Side-chain chemistry of a nanobody against rubredoxin

How does a protein get a grip on a surface made mostly of loops, where acidic side chains, backbone groups and hydrophobic residues lie side by side? Covering a hydrophobic group is usually favorable, but covering a charged or polar one strips away its water, and that cost has to be repaid. This is the problem posed by our site on rubredoxin, a small iron-binding electron carrier.

Here is the target sequence: MVKFCKKHDYSMEKWKCTLCDYVYDPAVGDPDGGIAPGTAFEDIPDGWVCPWCGASKDKFKKME

The starting binder is a nanobody of 124 residues: DVQLVESGGGLVQPGGSLRLSCAASGFTEDISSMSWFRQAPGKEREFIGAIRVSSGTTYYAVSEKGRFTISRDNSKNTLYLQMNSLRPEDTAVYYCAARLNAALLPDGLPRMYWGQGTLVTVSS

Co-folded model of the target and the binder:
Amino acid sequence: MVKFCKKHDYSMEKWKCTLCDYVYDPAVGDPDGGIAPGTAFEDIPDGWVCPWCGASKDKFKKME
Amino acid sequence: DVQLVESGGGLVQPGGSLRLSCAASGFTEDISSMSWFRQAPGKEREFIGAIRVSSGTTYYAVSEKGRFTISRDNSKNTLYLQMNSLRPEDTAVYYCAARLNAALLPDGLPRMYWGQGTLVTVSS
């Protein structure tokens, strides 16, 4: 891998909660949870919880 | 604060039906979603499903086989879980949870509140 890939580029990739299968879609965000559309998952504050099951961000996996 | 009280649990025979209720009180206008979970003896807590308050849209765990139905009565701030065709493996403590809308909170972060649970035993 080339060491000089862009750093801090935010991904619009979706992330899935591993406990309940909720899919965070950056294009939609989570407005009820204070997360505006267009927000990359990496930019979500650490105190945010899954809208369905309340799981913390560390229970999420990036979807490929 | 939001307080959640589950009720309707009890002993039921296999093949039977049961409806659980979860009454919410306190700052209930800030609730953005409500959910049902269960925890069987010796197992981790398992997500069953959720409802988004603003739209009434329901979501169920992928493993759910269509025997359970979630609904909510907005006028009474009460969440329901209708369970049909019950089996011994459905024996568990059932929990209600509520997520507050972060846009209405001073720190802008959502909060989850949990009830104490209601026991459902499915046995002949």
């Amino acid at each position: 891998m080339v060491k000089f890939c862009k750093k801090h580029d935010y991904s619009m990739e979706k992330w899935k909660c591993t406990l309940c299968d909720y899919v965070y879609d950056p294009a939609v965000g989570d407005p009820d949870g204070g997360i505006a559309p267009g927000t990359a998952f990496e930019d979500i504050p650490d105190g945010w919880v899954c809208p369905w099951c309340g799981a913390s961000k560390d229970k999420f996996k990036k979807m490929e | 604060d939001v307080q959640l009280v589950e009720s309707g649990g009890g002993l039921v025979q296999p093949g039977g039906s049961l409806r659980l209720s979860c009454a919410a009180s306190g700052f209930t206008e800030d609730i953005s979603s409500m959910s049902w979970f269960r925890q069987a003896p010796g197992k981790e807590r398992e997500f069953i499903g959720a409802i988004r308050v603003s739209s009434g849209t329901t979501y169920y765990a992928v493993s759910e086989k269509g025997r359970f139905t979630i609904s909510r009565d907005n006028s009474k701030n009460t969440l329901y879980l209708q369970m049909n065709s019950l089996r011994p493996e459905d024996t568990a403590v059932y929990y209600c949870a509520a997520r507050l809308n972060a846009a209405l909170l001073p720190d802008g972060l959502p909060r989850m509140y949990w009830g104490q649970g209601t026991l459902v035993t499915v046995s002949s």

Every structure here is computed, and every outcome reflects a predicted assessment of the interface rather than a measured affinity. Numbering is sequential along each chain, with no antibody scheme applied. Each variant changes the nanobody in the best design so far and is compared with that design.

We begin with M112S, in the CDR3 loop, which ranks lower than the starting design. The methionine rests against the target's C53 and G54, whereas the serine variant cannot be placed on the target with confidence. Serine is short and polar, so it probably cannot provide the nonpolar cover that methionine gives this patch. We keep M112.

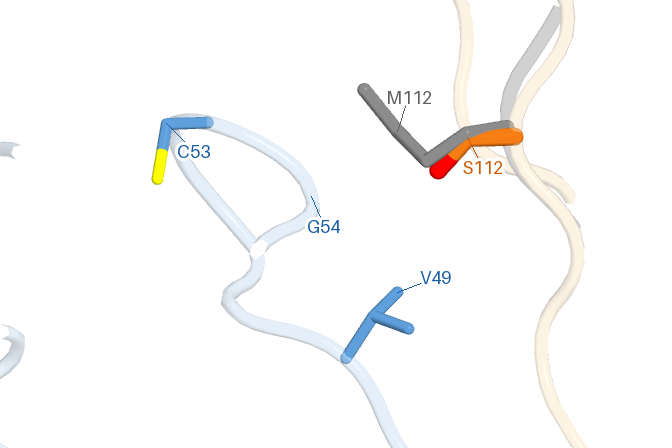
M112S is shown with the old side chain in gray, the new one in orange, and target residues V49, C53 and G54 in blue. The close-ups each come from a single predicted structure, whose polar contacts are dashed; the text follows the consensus of the predictions, so the two can differ.

In CDR2, Y59M comes out about level with the starting design. The tyrosine lies against the target's W52; methionine keeps that contact and also reaches the target's Y22. A flexible hydrophobic chain seems able to stand in for the ring, but the added contact brings no clear gain, and Y59 stays.

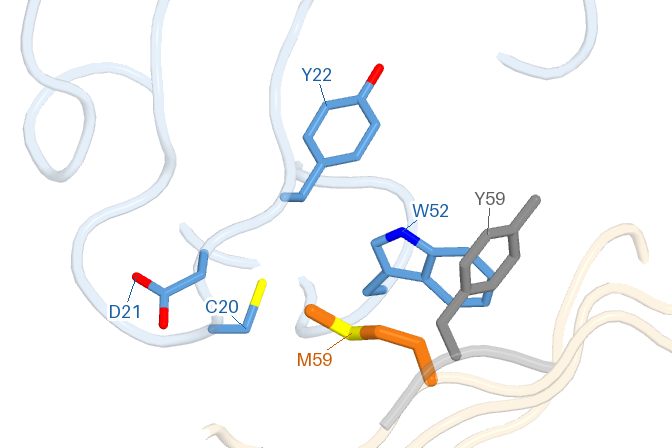
Y59M is shown with the target's C20, D21, Y22 and W52.

L109I, in CDR3, leaves the ranking essentially unchanged. Leucine and isoleucine both sit against the target's G47. Glycine has no side chain to fit around, which may be why moving the branch point matters so little. The leucine is retained.

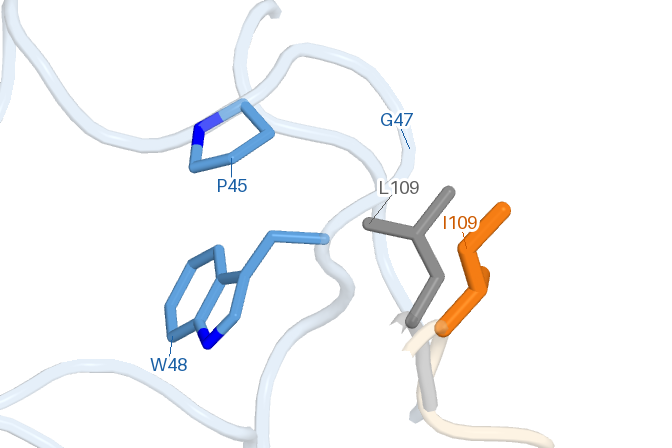
L109I appears beside target residues P45, G47 and W48.

R99M, also in CDR3, is predicted to weaken binding. The arginine forms a salt bridge with the target's D30, donates a hydrogen bond to the backbone of its V49, and leans on its P51. With methionine, the prediction offers no reliable bound arrangement. Methionine has much of arginine's length but neither its charge nor its hydrogen-bond donors, which suggests that reach alone is insufficient. R99 stays.

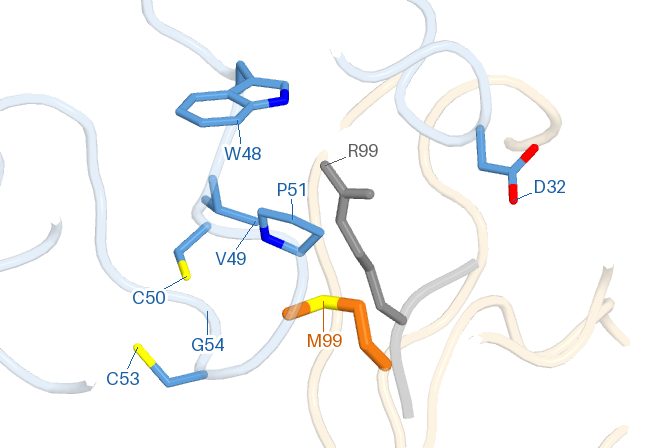
R99M is drawn among the target's D32, W48, V49, C50, P51, C53 and G54.

One position along, L100V makes no appreciable difference to the prediction. Both leucine and valine only graze the target's D32. A side chain so marginal to the interface presumably has little to lose by shrinking, and the change is not carried forward.

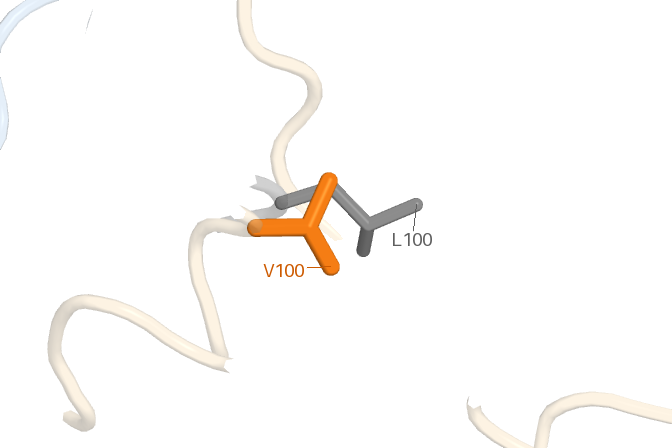
L100V is shown with no target residue close enough to be drawn.

R52K, in CDR2, ranks about the same as the starting design. The binder's arginine makes a salt bridge with the target's D32, while lysine only brushes that aspartate. The positive charge is preserved and may still offer some attraction at a distance. With no gain from the change, arginine remains.

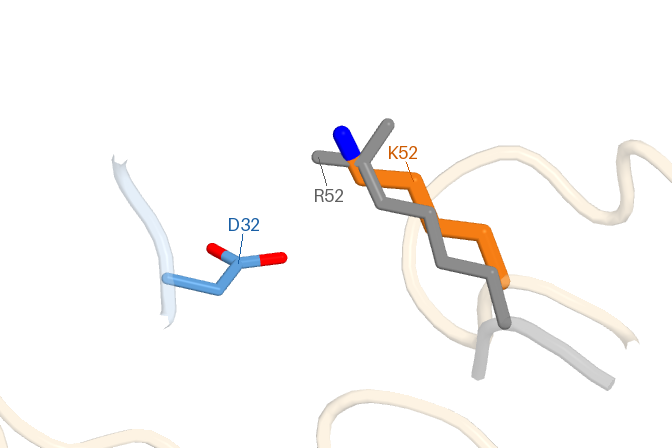
R52K is shown next to the target's D32.

With M112E, the design scores far below the start. Methionine's contact with the target's C53 and G54 gives way to a complex too uncertain to interpret. Like serine, glutamate takes away nonpolar cover, and it also brings a negative charge toward a site that already carries acidic residues. That could explain the larger penalty, and methionine is kept.

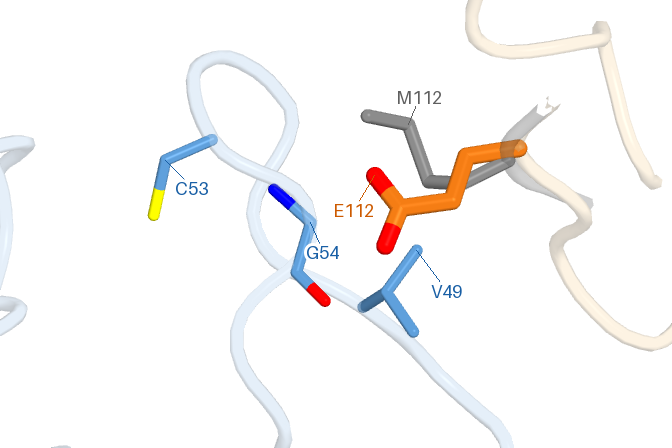
M112E is laid onto the earlier design's pose, with target residues V49, C53 and G54.

R99S comes out behind in the prediction. Arginine spans the target's D30, V49 and P51, but the serine variant has no dependable placement from which to read contacts. A small neutral hydroxyl is unlikely to replace a long, charged side chain across that distance, so we hold on to R99.

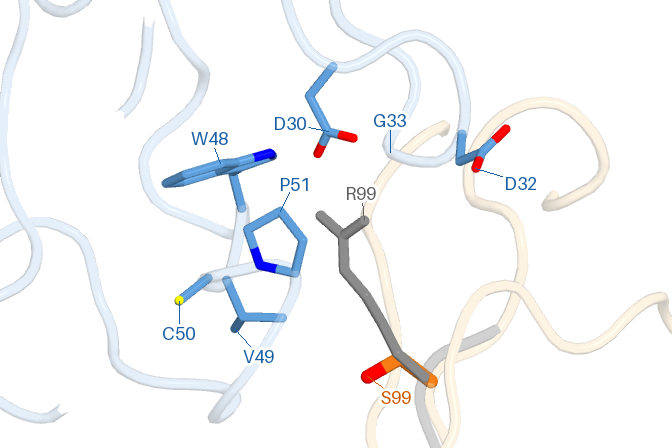
R99S is overlaid on the earlier design's pose, with the target's D30, D32, G33, W48, V49, C50 and P51.

Moving to CDR1, S33K is expected to reduce affinity. The serine makes a hydrogen bond to the backbone of the target's P51; with lysine, the binding geometry is uncertain. One possibility is that a long chain ending in a charge is poorly suited to the neighborhood of the target's P51 and W52 rings. The starting design is still the best so far.

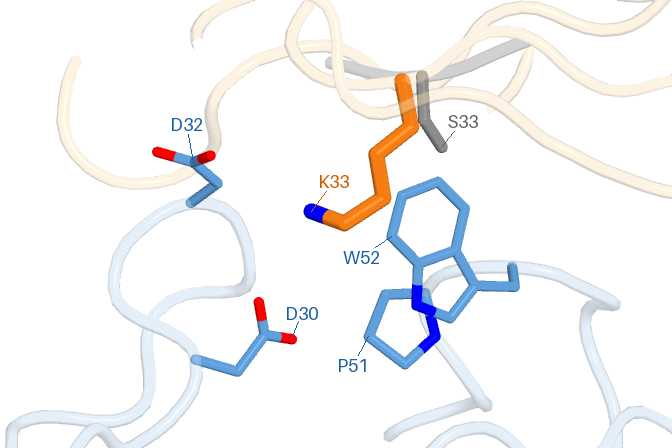
S33K is shown with target residues D30, D32, P51 and W52.

N101A, in CDR3, ranks higher than the starting design. Asparagine presses against the target's D32, and alanine hardly reaches it. Elsewhere, the nanobody's framework gains contacts with the target's D21: F47 settles against it, and V62 makes a backbone hydrogen bond to it. Trimming the side chain may let the whole binder seat itself a little differently, so that giving up a local contact pays off at a distance. A101 is carried forward in the new best design so far.

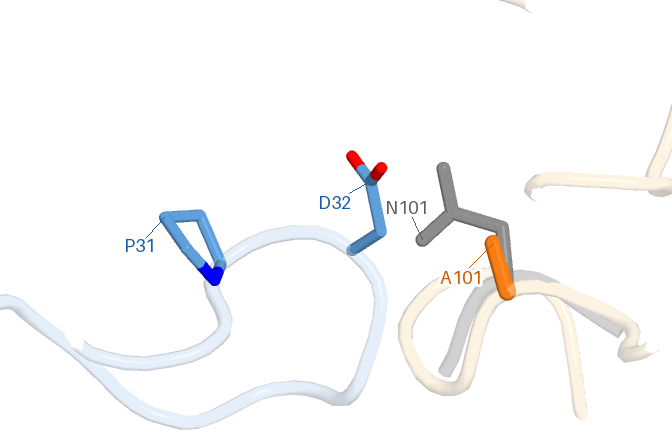
N101A is drawn beside the target's P31 and D32.

On that background, R99Y is predicted to weaken binding greatly. Where arginine engages the target's D30, V49 and P51, the tyrosine variant yields no trustworthy model of the complex. Tyrosine is large and can donate a hydrogen bond, but it is rigid and uncharged, so it likely cannot serve both an aspartate and a backbone carbonyl. The change is dropped.

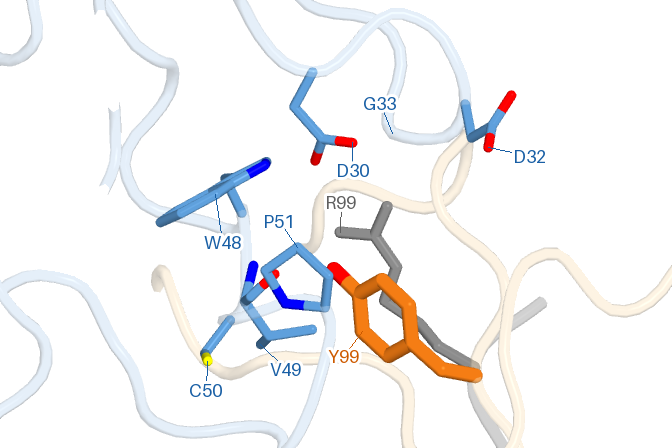
R99Y is placed on the earlier design's pose, among target residues D30, D32, G33, W48, V49, C50 and P51.

R52K, now made in the presence of A101, scores below the best design so far. As before, the salt bridge to the target's D32 dwindles to a glancing touch. This time the binder's F47 also loses contact with the target's D21, and the binder's W114 with the target's C53. The same change was neutral in the starting design, so the seating that accompanies A101 may depend more on arginine's reach and broad charged tip. We keep R52.

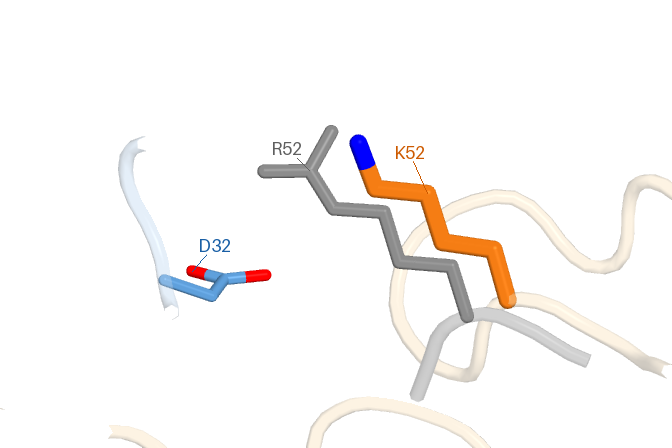
The R52K change appears with target residue D32.

R99A falls far behind in the prediction. Arginine's links to the target's D30, V49 and P51 have no identifiable replacement, because the variant's position on the target is unresolved. A methyl group can form neither a salt bridge nor a hydrogen bond, which is a plausible reason for the drop. Arginine is retained.

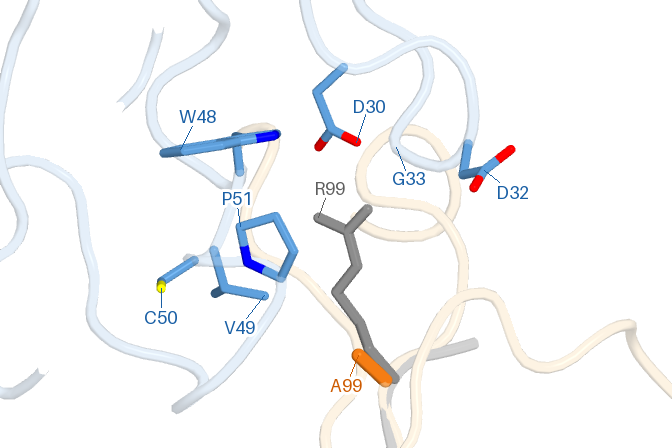
R99A is superimposed on the earlier design's pose, with the target's D30, D32, G33, W48, V49, C50 and P51.

Back in CDR1, S33Y is expected to enhance affinity. Serine's hydrogen bond to the backbone of the target's P51 is lost, and the tyrosine instead lies against both P51 and the target's W52. Aromatic rings pair well with proline and tryptophan, and that broad contact seems to be worth more than the hydrogen bond. The earlier lysine result suggests that size alone would not do. Y33 joins A101 in the best design so far.

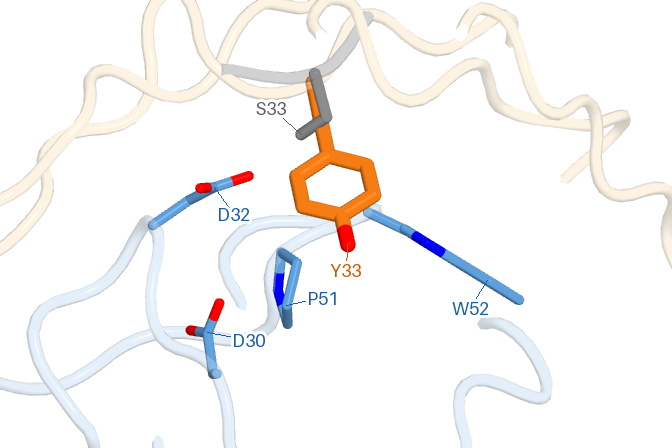
S33Y is shown alongside the target's D30, D32, P51 and W52.

Nearby, S35M ranks far lower than that design. Serine makes a hydrogen bond to the backbone of the target's W52, whereas methionine merely rests against that residue. CDR3 is affected too: the binder's R99 loses its packing against the target's V49, and the binder's P110 comes away from the target's G33 and W48. The larger side chain may act as a wedge where there is room only for a small one. S35 stays.

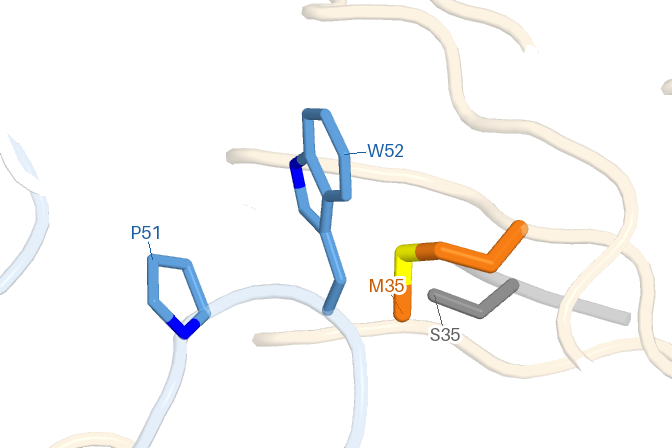
S35M is drawn with target residues P51 and W52.

Y33N comes out behind the best design so far. Tyrosine covers both P51 and W52 of the target, while asparagine reaches only P51. This supports the inference that the ring earns its place by extending over the tryptophan, and we keep Y33.

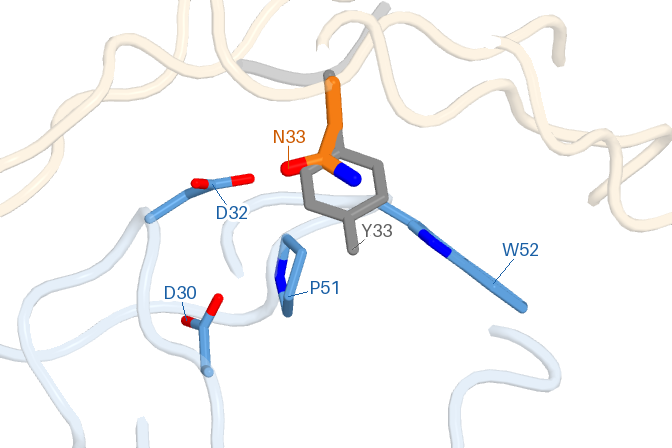
Y33N appears with the target's D30, D32, P51 and W52.

For S35D, the prediction is a large loss of affinity. Serine's hydrogen bond to the backbone of the target's W52 has no counterpart we can trust, since the variant's bound position is in doubt. Aspartate is larger than serine, normally cannot donate a hydrogen bond, and is costly to bury. Together with the methionine result, this points to a position that needs something small, neutral and polar. The serine is kept.

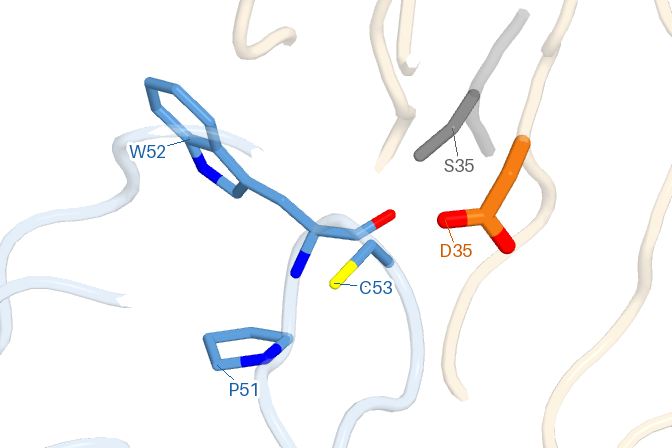
S35D is shown near target residues P51, W52 and C53.

Y59I scores far below the best design so far. Both tyrosine and isoleucine touch the target's W52, so the contacts do not explain the result. Isoleucine's stiff, branched shape might fit the tryptophan less well than a flat ring or a flexible methionine, although methionine was tested in a different background. Y59 remains.

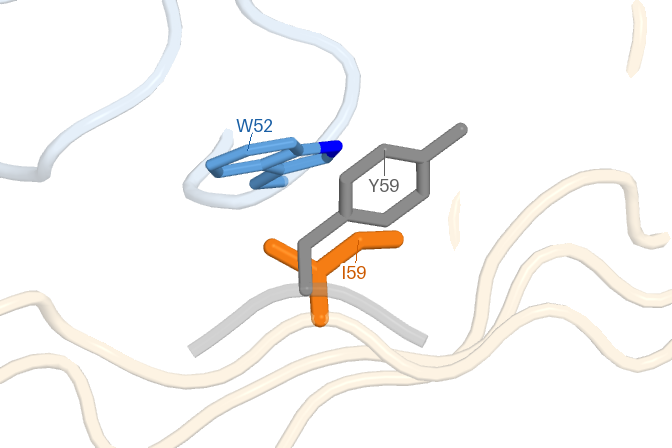
Y59I is drawn beside the target's W52.

With R99T, predicted binding is much weaker. Threonine touches the target's P51 and makes a hydrogen bond to its backbone, but lacks arginine's salt bridge to the target's D30 and hydrogen bond to its V49. The rest of CDR3 engages differently: the binder's R111 now pairs with D30, and its A101 closes in on the target's D32. Meanwhile, the binder's L109 leaves the target's G47, and the binder's P110 leaves the target's G33 and W48. A substitute salt bridge apparently cannot make up for the lost hold of the loop, and R99 stays.

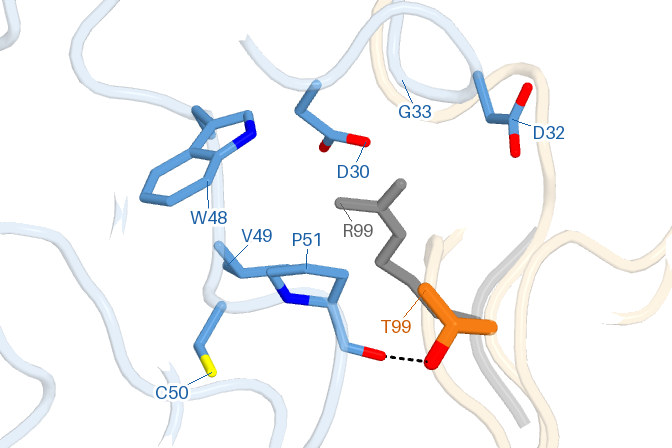
R99T is shown among the target's D30, D32, G33, W48, V49, C50 and P51.

The best design overall is S33Y+N101A. It ranks far higher than the start, and its interface is predicted with moderate confidence.

Its sequence is: DVQLVESGGGLVQPGGSLRLSCAASGFTEDISYMSWFRQAPGKEREFIGAIRVSSGTTYYAVSEKGRFTISRDNSKNTLYLQMNSLRPEDTAVYYCAARLAAALLPDGLPRMYWGQGTLVTVSS

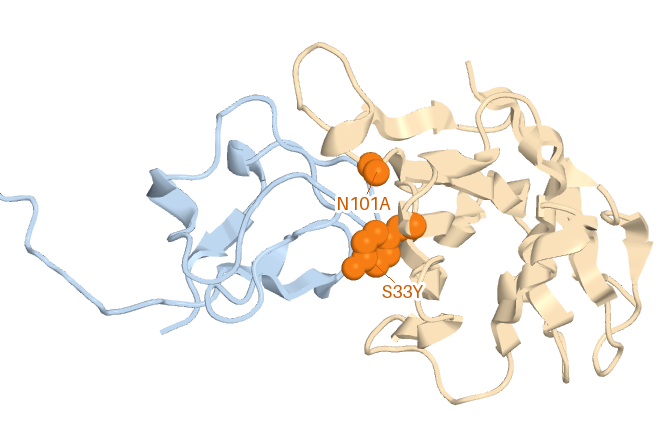
The whole final complex shows the target in pale blue and the binder in pale orange, with the side chains of S33Y+N101A as orange spheres.

So what does this target want from a binder? At its acidic loop, the predictions favor arginines: the binder's R99 for the target's D30, and the binder's R52 for the target's D32. R99 combines charge, reach and a hydrogen bond to the target's backbone, and every replacement tried ranks lower. Lysine at binder position 52 is tolerated in one background but not in the other. At binder position 101, a small alanine is preferred to asparagine, even though it makes less direct contact.

Around the target's P51, W52 and C53, the predictions favor aromatic and nonpolar cover from the binder: tyrosine at 33, tyrosine or perhaps methionine at 59, and methionine at 112, with a small serine at 35 supplying a hydrogen bond to the backbone. The binder's F37, F47, A50, A102 and P110 also contribute to the modelled interface, though no variant tests them, while its positions 100 and 109 accept the conservative changes tried. What the predictions advise against in the binder is bulk or negative charge at 35, lysine or asparagine in place of the ring at 33, isoleucine at 59, a short polar or acidic side chain at 112, and giving up the arginine at 99.